Designing an antibody Fv against a Fusarium RanBP2-type domain

The surface this antibody covers is a patchwork of strands and loops, where exposed tyrosines and small hydrophobic patches lie among positively charged arginines and lysines. It belongs to a RanBP2-type domain-containing protein from the Fusarium solani species complex. Every structure here is modelled, and every verdict on binding is a prediction from those models, not a measurement.

Target sequence: MVKQKEIRDDHKKWRCMQMFRTEVRCYRYNDMDIKQCANCKAKRDAGDEAINANLDKIGKLDRVEKDGTEWWEYD

Starting antibody: VH: DVQLKQSGSSLVQPSQSLSVTCTVSGFSLTNYGVHWVRQSPGKGLEWLGVIWWDGKTDYNAAFISRLSITKDNSKSQVFFKMNSLQARDTAIYYCARGLGHYSKNSPLLYWGQGTSVTVSS VL: DIQVTQTPSSLSASLGGKVTITCKTSQDTLNFFAWYQHKPGKGPRLLIHYADELIPGIPSRFSGSGSGRDYSFSISNLEPEDIATYYCLQYFSGPTFGGGTKLEIK

Predicted structure:
């Protein structure tokens, strides 16, 4: 699987997959121009999903480096 | 395109069973839950149950004793069976797909066309 | 079971006007809350999810708000195509629809 820094053109949103309560994931869809989830306030992090304009999952955030560089793995 | 296509309308006698098949396309049953909802004149929309991607089911407590949802992933089909129908079960029955990929907390985005069920008295 | 109380049950308003529908839940649903439009002969249409987020393609004259146990839905600039029954849905635990609101436009 190819991991890349470049954001794919159809990658319009991200879905927060972070836990904000025991056994409850956030699932909030966020526009790509924000990096802090509008609901749970978690920073965009590994496991969050890449989402297209139709709300389809098109990939995931693989990792975030200490300098904030994001590596995405598209499906 | 995501589509859910349901088997046709039924006239059911009291105490008999209802069976509806929901055939899906544009997504895999191994990635999404499929829910069942009915619309009746007396109660509007009622959630009935769900079969999850892993085959586990959850049912509305009011229906659990007479409801069975199963599926065949390879045929892209979900099977709804409800026993012991009475006049109050006259409704339009829908299958629907959840919005989120592998999400148990998900609203229903794509809906079948509905199956009209009349229970004769 | 999470109970959902939707008010009002019916509503009449003028074209170009604004209406608001409310739902109250018996417990916190953590914003796992949706609004649907339902017209005869068609399946329900999801308008808003996560309490306040429009589904792609839904006009911005539809809006949602609220949190916890209190949720509101509004339609501004009412159009004839908005004649429908509207339902709220909590989808936190064992999904529950509200009782519905029939909207008429004069």
């Amino acid at each position: 699987m190819v991991k890349q820094k470049e954001i794919r053109d159809d990658h319009k949103k991200w879905r927060c997959m972070q836990m904000f309560r025991t056994e409850v994931r956030c699932y909030r869809y966020n526009d790509m121009d924000i990096k802090q989830c509008a609901n749970c306030k978690a920073k965009r992090d590994a496991g969050d999903e890449a989402i297209n304009a139709n709300l389809d999952k098109i990939g995931k955030l693989d990792r975030v480096e200490k300098d904030g560089t994001e590596w995405w793995e598209y499906d | 395109d995501v589509q859910l296509k349901q088997s046709g309308s039924s006239l059911v006698q009291p105490s008999q069973s209802l069976s509806v098949t929901c055939t899906v396309s544009g997504f895999s049953l191994t990635n999404y839950g499929v829910h069942w909802v009915r619309q009746s004149p007396g109660k509007g929309l009622e959630w009935l149950g769900v079969i999850w991607w892993d085959g586990k089911t959850d049912y509305n407590a009011a229906f659990i004793s007479r409801l069975s949802i199963t599926k065949d992933n390879s045929k892209s089909q979900v099977f709804f069976k409800m026993n012991s129908l009475q006049a109050r079960d006259t409704a339009i029955y829908y299958c629907a797909r959840g919005l989120g990929h592998y999400s148990k907390n998900s609203p229903l985005l794509y809906w079948g066309q509905g199956t009209s069920v009349t229970v004769s008295s | 079971d999470i109970q959902v109380t939707q008010t009002p049950s019916s509503l009449s308003a003028s074209l170009g006007g604004k209406v608001t529908i409310t739902c109250k839940t018996s417990q916190d649903t953590l914003n796992f809350f949706a609004w649907y439009q339902h017209k005869p002969g068609k399946g329900p249409r999801l308008l808003i999810h996560y309490a306040d987020e429009l589904i792609p393609g839904i006009p911005s004259r539809f809006s949602g708000s609220g949190s916890g146990r209190d949720y509101s839905f509004s339609i501004s600039n009412l159009e004839p195509e908005d004649i429908a029954t509207y339902y709220c849905l909590q989808y936190f635990s064992g999904p529950t629809f509200g009782g519905g609101t029939k909207l008429e436009i004069k």

Antibody residues are marked HC (heavy chain) or LC (light chain), and unmarked residues are the target's. Numbering runs sequentially along each chain rather than following an antibody scheme. Each variant is compared with its parent, the best design so far.

1. Should I expect LC Leu30Tyr to boost binding? No, expect about the same binding, so the parent stays. The CDR-L1 leucine rests against Phe20 and Arg21 in a target loop. Tyrosine might offer a comparable nonpolar face, but this variant cannot be placed reliably on the target, so its contacts are unknown.

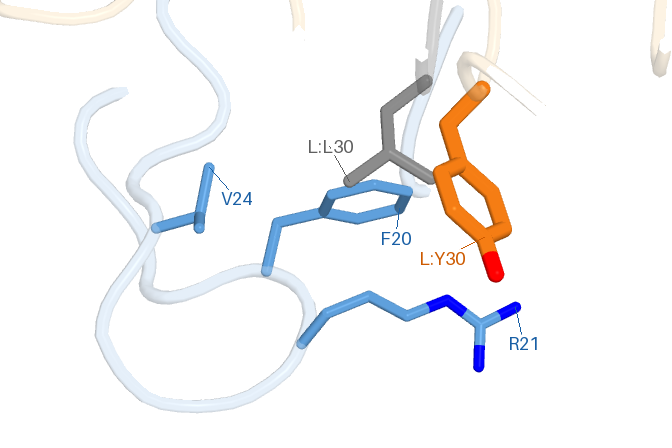
LC Leu30Tyr, with the old side chain in gray, the new one in orange and target Phe20, Arg21 and Val24 in blue. Here and below, any dashes link polar atoms that lie close in one sampled model; the discussion ignores those that don't recur across predictions.

2. How do LC Leu30Met, LC Asn31Lys and LC Asp52Gly together affect complex formation? It is predicted to be disfavoured, and the changes are dropped. In the parent, LC Leu30 meets Phe20 and Arg21, LC Asn31 grazes Asn39, and LC Asp52 in CDR-L2 forms a salt bridge with Arg28. The variant's pose is uncertain. Removing an acid and adding a lysine may suit this basic surface poorly, though no single change can be blamed.

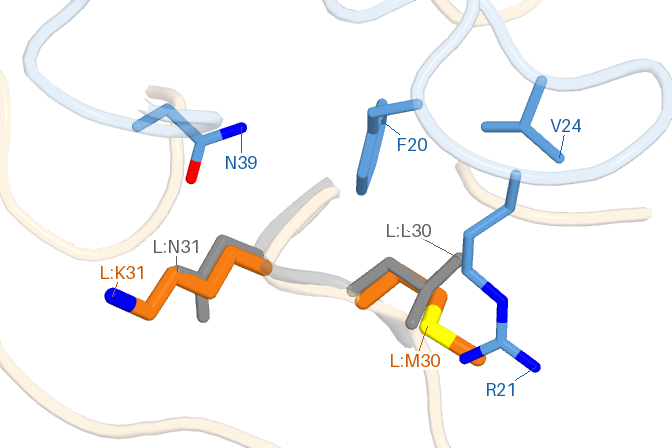
LC Leu30Met and LC Asn31Lys beside target Phe20, Arg21, Val24 and Asn39.

3. Does HC Gly98Ala disrupt association with the target? No, association is predicted to improve, and this variant becomes the parent. Neither residue makes a lasting target contact from this CDR-H3 position. Alanine allows fewer backbone conformations than glycine, so it may help by steadying the loop.

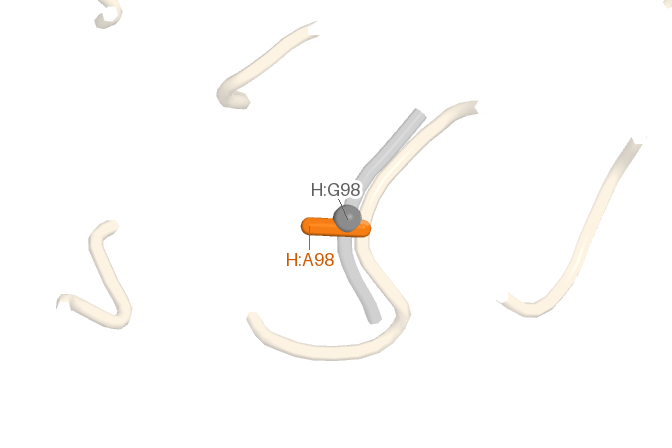
HC Gly98Ala, with no target residue close enough to draw.

4. Should I expect HC Asn105Arg with LC Glu53Asp to boost binding? Yes, a large boost is predicted, and both carry forward. In CDR-H3, arginine lies against Tyr27 as asparagine did, and its long side chain and flat, charged tip may cover the ring better. In CDR-L2, the shorter aspartate gives up glutamate's salt bridges with Lys13 and Arg28 and only brushes Arg28 and Tyr29. Those bridges appear dispensable here, but the credit cannot be divided between the two changes.

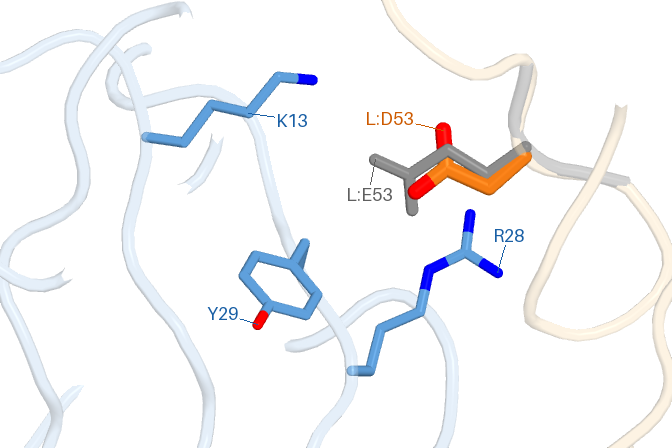
LC Glu53Asp near target Lys13, Arg28 and Tyr29.

5. What does HC His101Ser do to complex formation? The complex is predicted to be less favoured, so histidine stays. Serine keeps this CDR-H3 position's backbone hydrogen bond to Arg15 but loses the packing against Lys57, probably because it is too short. HC Ser103 also loses its hydrogen bond to Arg15. A new hydrogen bond from HC Tyr32 to Asp56 and a salt bridge from LC Asp53 to Arg28 apparently fail to compensate.

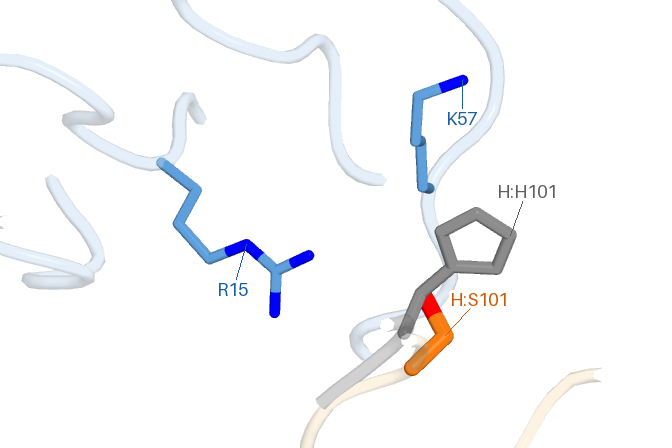
HC His101Ser with target Arg15 and Lys57.

6. Does LC Phe32Leu disrupt association? Yes, severe disruption is predicted, and the parent is kept. The CDR-L1 phenylalanine touches both Val24 and Tyr27. The leucine variant has no dependable pose, but a smaller, branched side chain plausibly cannot span the two as a flat ring does.

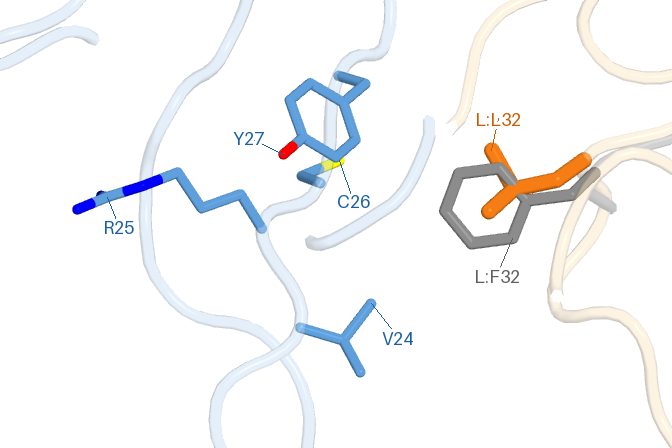
LC Phe32Leu alongside target Val24, Arg25, Cys26 and Tyr27.

7. Should I expect LC Phe92Leu to boost binding? No, expect a steep decline, so phenylalanine stays. Its ring reaches from CDR-L3 to Val24, whereas leucine holds no consistent contact. The hydrogen bond from HC Ser103 to Arg15 also goes, while LC Asp28 gains a salt bridge with Arg21. This suggests that the ring helps seat the whole antibody.

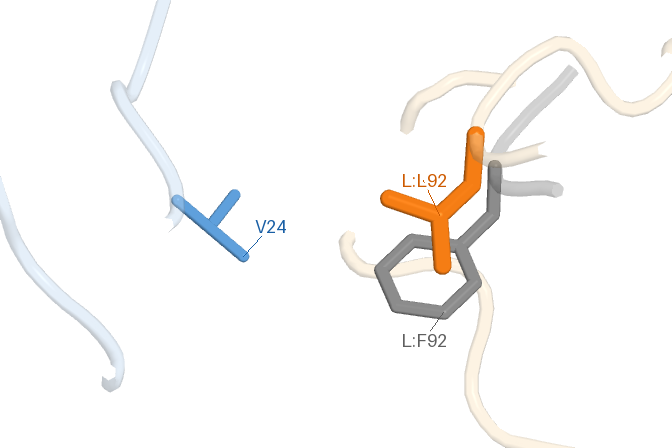
LC Phe92Leu with target Val24.

8. How does complex formation fare with HC Ser103Asn, LC Tyr50Glu and LC Asp53Tyr? It is predicted to be strongly disfavoured, and none is kept. In the parent, LC Tyr50 of CDR-L2 nestles against Cys26, Tyr27, Arg28 and Asn39, hydrogen bonding to Asn39 and the Cys26 backbone. HC Ser103 bonds to Arg15, while LC Asp53 merely skims Arg28 and Tyr29. Losing the well-connected tyrosine is a plausible cause, but with three changes and no trustworthy pose, that remains a guess.

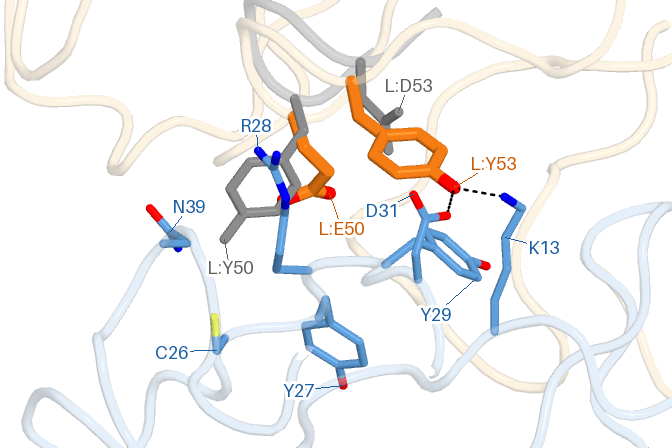
LC Tyr50Glu and LC Asp53Tyr among target residues including Cys26, Tyr27, Arg28, Tyr29 and Asn39.

9. Does LC Leu30Trp disrupt association? Yes, weaker association is predicted, and leucine remains. In this parent it touches Phe20, Arg21 and Val24, while tryptophan keeps only Arg21. Tyrosine is roughly neutral here in the starting design, so the trouble may be tryptophan's bulky double ring rather than aromatic character itself.

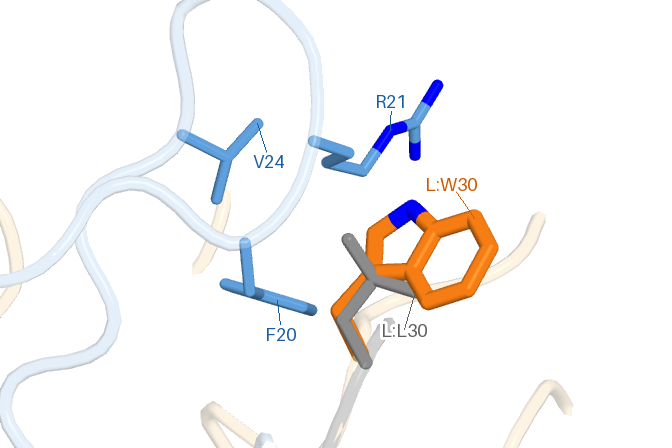
LC Leu30Trp beside target Phe20, Arg21 and Val24.

10. Should I expect HC Trp52Tyr to boost binding? Yes, a boost is predicted, and this variant is the new parent. Neither side chain engages the target steadily from this CDR-H2 position, so the contacts do not explain the gain.

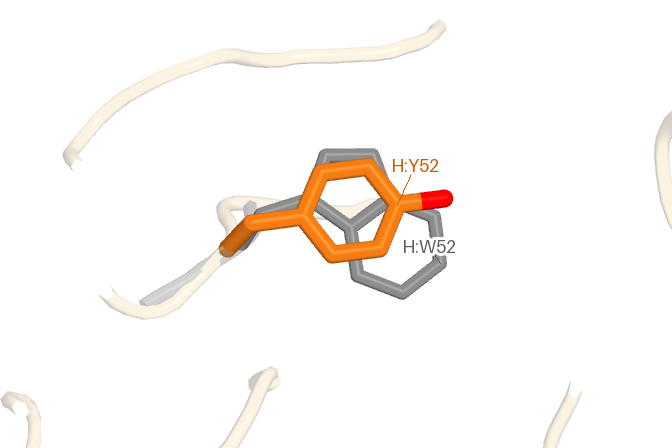
HC Trp52Tyr, with no target residue within drawing range.

11. What happens to complex formation with HC Asp58Glu, HC His101Gln and LC Phe92Leu? It is predicted to be far less favourable, and the parent stands. Neither acid at HC position 58, in CDR-H2, has a stable target contact. Glutamine keeps the backbone bond to Arg15 but leaves Lys57, and leucine again leaves Val24. HC Ser103 loses its bond to Arg15, and both HC Arg105 and LC Phe32 come off Tyr27. New contacts join HC Tyr32 to Asp56, LC Asp28 to Arg21 and LC Leu30 to Phe20. Given its effect alone, LC Phe92Leu could explain much of the decline.

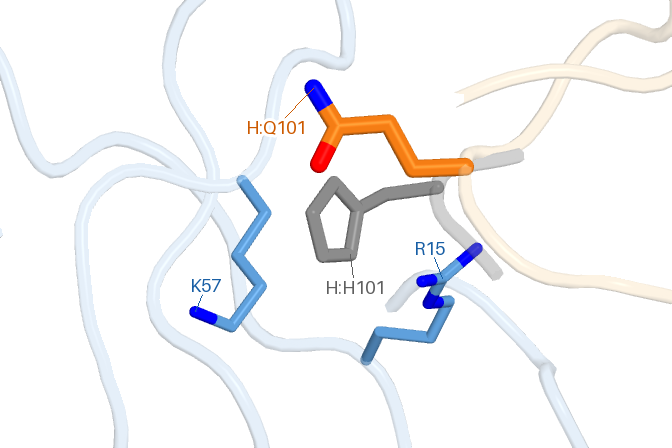
HC His101Gln with target Arg15 and Lys57.

12. Do HC His101Phe and HC Leu108Pro disrupt association? Yes, association is predicted to weaken, and the pair is dropped. Phenylalanine preserves both the backbone bond to Arg15 and the packing against Lys57, and HC position 108 has no persistent contact before or after. LC Leu30 gains Phe20, but HC Ser103 loses its bond to Arg15, and HC Arg105 and LC Phe32 lose Tyr27. Proline's constrained backbone may reshape CDR-H3, although this variant does not isolate it.

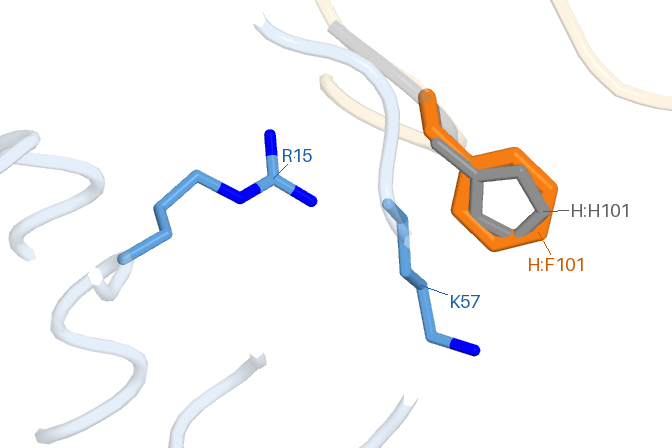
HC His101Phe with target Arg15 and Lys57.

13. Should I expect HC His101Phe, HC Tyr102Gln and LC Thr29Val to boost binding? Yes, expect a boost, and all three carry forward. Phenylalanine again retains histidine's contacts with Arg15 and Lys57. Glutamine, like tyrosine before it, only grazes Tyr27, and neither residue at LC position 29 holds onto the target. Elsewhere, HC Lys104 gains a backbone hydrogen bond to Tyr27 and LC Leu30 picks up Phe20, suggesting better-seated loops. The gain belongs to the trio, but it hints that proline is the problem in variant 12.

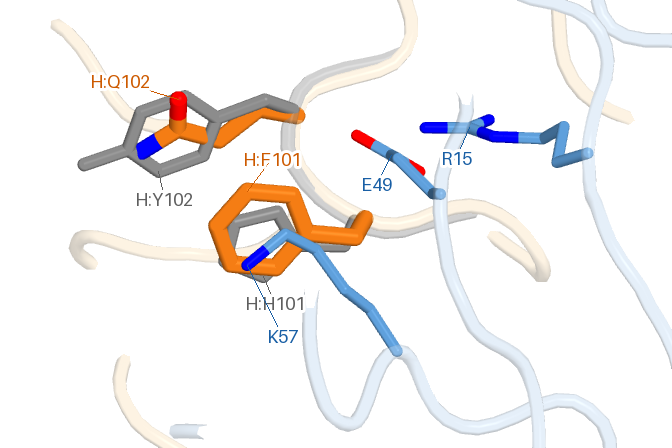
HC His101Phe and HC Tyr102Gln near target Arg15, Glu49 and Lys57.

14. How does HC Leu99Ser affect complex formation? It is predicted to be disfavoured, so leucine is retained. This CDR-H3 leucine presses against Tyr29 and Leu55, which the small, polar serine hardly reaches. The backbone bond from HC Lys104 to Tyr27 and the packing of LC Tyr50 against Cys26 also disappear. The patch seems to need nonpolar bulk.

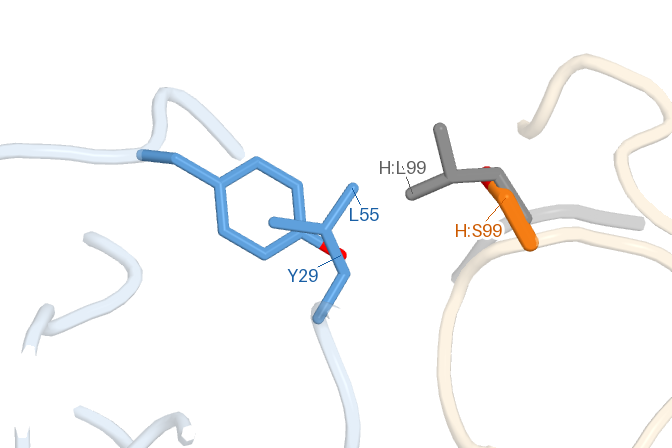
HC Leu99Ser beside target Tyr29 and Leu55.

15. Does HC Ser103Leu disrupt association? Yes, it is predicted to do so severely, and serine stays. Both residues lie against Tyr27, but leucine has no hydroxyl to bond with Arg15. HC Lys104 and HC Arg105 also lose their hold on Tyr27, and LC Phe92 loses Val24. Serine's small size and polarity probably both matter in this part of CDR-H3.

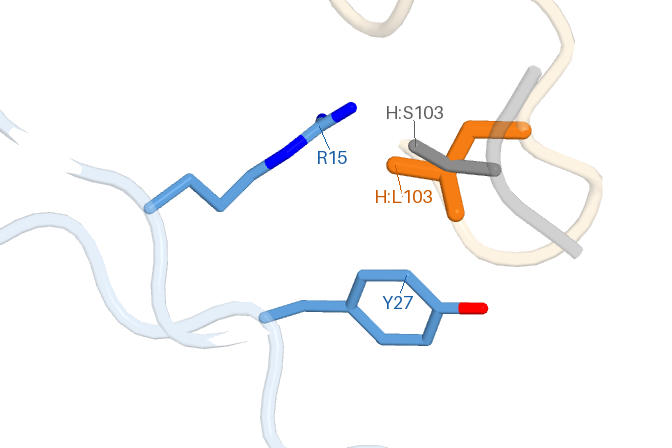
HC Ser103Leu with target Arg15 and Tyr27.

The best design overall is variant 13, which has a confidently modelled interface and is predicted to bind far better than the start. It carries HC Trp52Tyr, HC Gly98Ala, HC His101Phe, HC Tyr102Gln, HC Asn105Arg, LC Thr29Val and LC Glu53Asp.

Final antibody: VH: DVQLKQSGSSLVQPSQSLSVTCTVSGFSLTNYGVHWVRQSPGKGLEWLGVIYWDGKTDYNAAFISRLSITKDNSKSQVFFKMNSLQARDTAIYYCARALGFQSKRSPLLYWGQGTSVTVSS VL: DIQVTQTPSSLSASLGGKVTITCKTSQDVLNFFAWYQHKPGKGPRLLIHYADDLIPGIPSRFSGSGSGRDYSFSISNLEPEDIATYYCLQYFSGPTFGGGTKLEIK

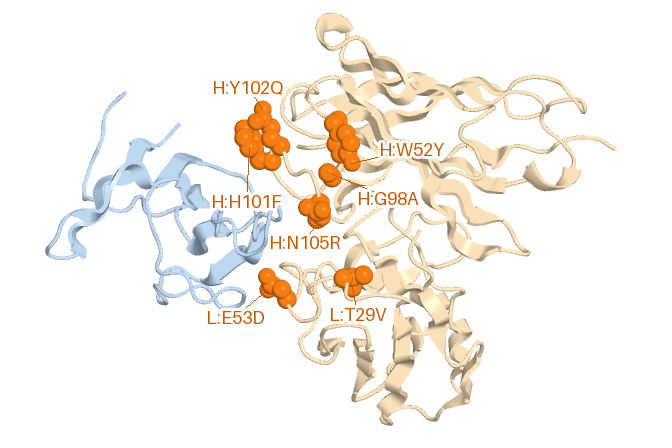
The whole final complex, with the target in pale blue, the antibody in pale orange and side chains that differ from the start as orange spheres.

What does this target want from a binder? The predictions favour a CDR-H3 fitted closely around Arg15 and Tyr27. That means a small hydrogen-bonding serine at HC 103, a nonpolar leucine at HC 99 for Tyr29 and Leu55, and a ring at HC 101, histidine or phenylalanine, that reaches Lys57. HC Lys104 and HC Arg105 add to the hold on Tyr27.

On the light chain, they favour aromatic rings at LC 32 and LC 92 around Val24, with leucine at LC 30 beside Phe20. The best model also keeps LC Tyr50 against Cys26 to Arg28 and Asn39, and the acid LC Asp52 paired with Arg28, though neither is tested alone. Residues without steady contacts matter too, as HC Ala98 and HC Tyr52 show.

The predictions argue against shrinking the packing side chains, putting tryptophan at LC 30 or leucine at HC 103 and, less certainly, placing proline at HC 108. In these models, an extra salt bridge elsewhere does not make up for lost packing and a lost hydrogen bond to Arg15.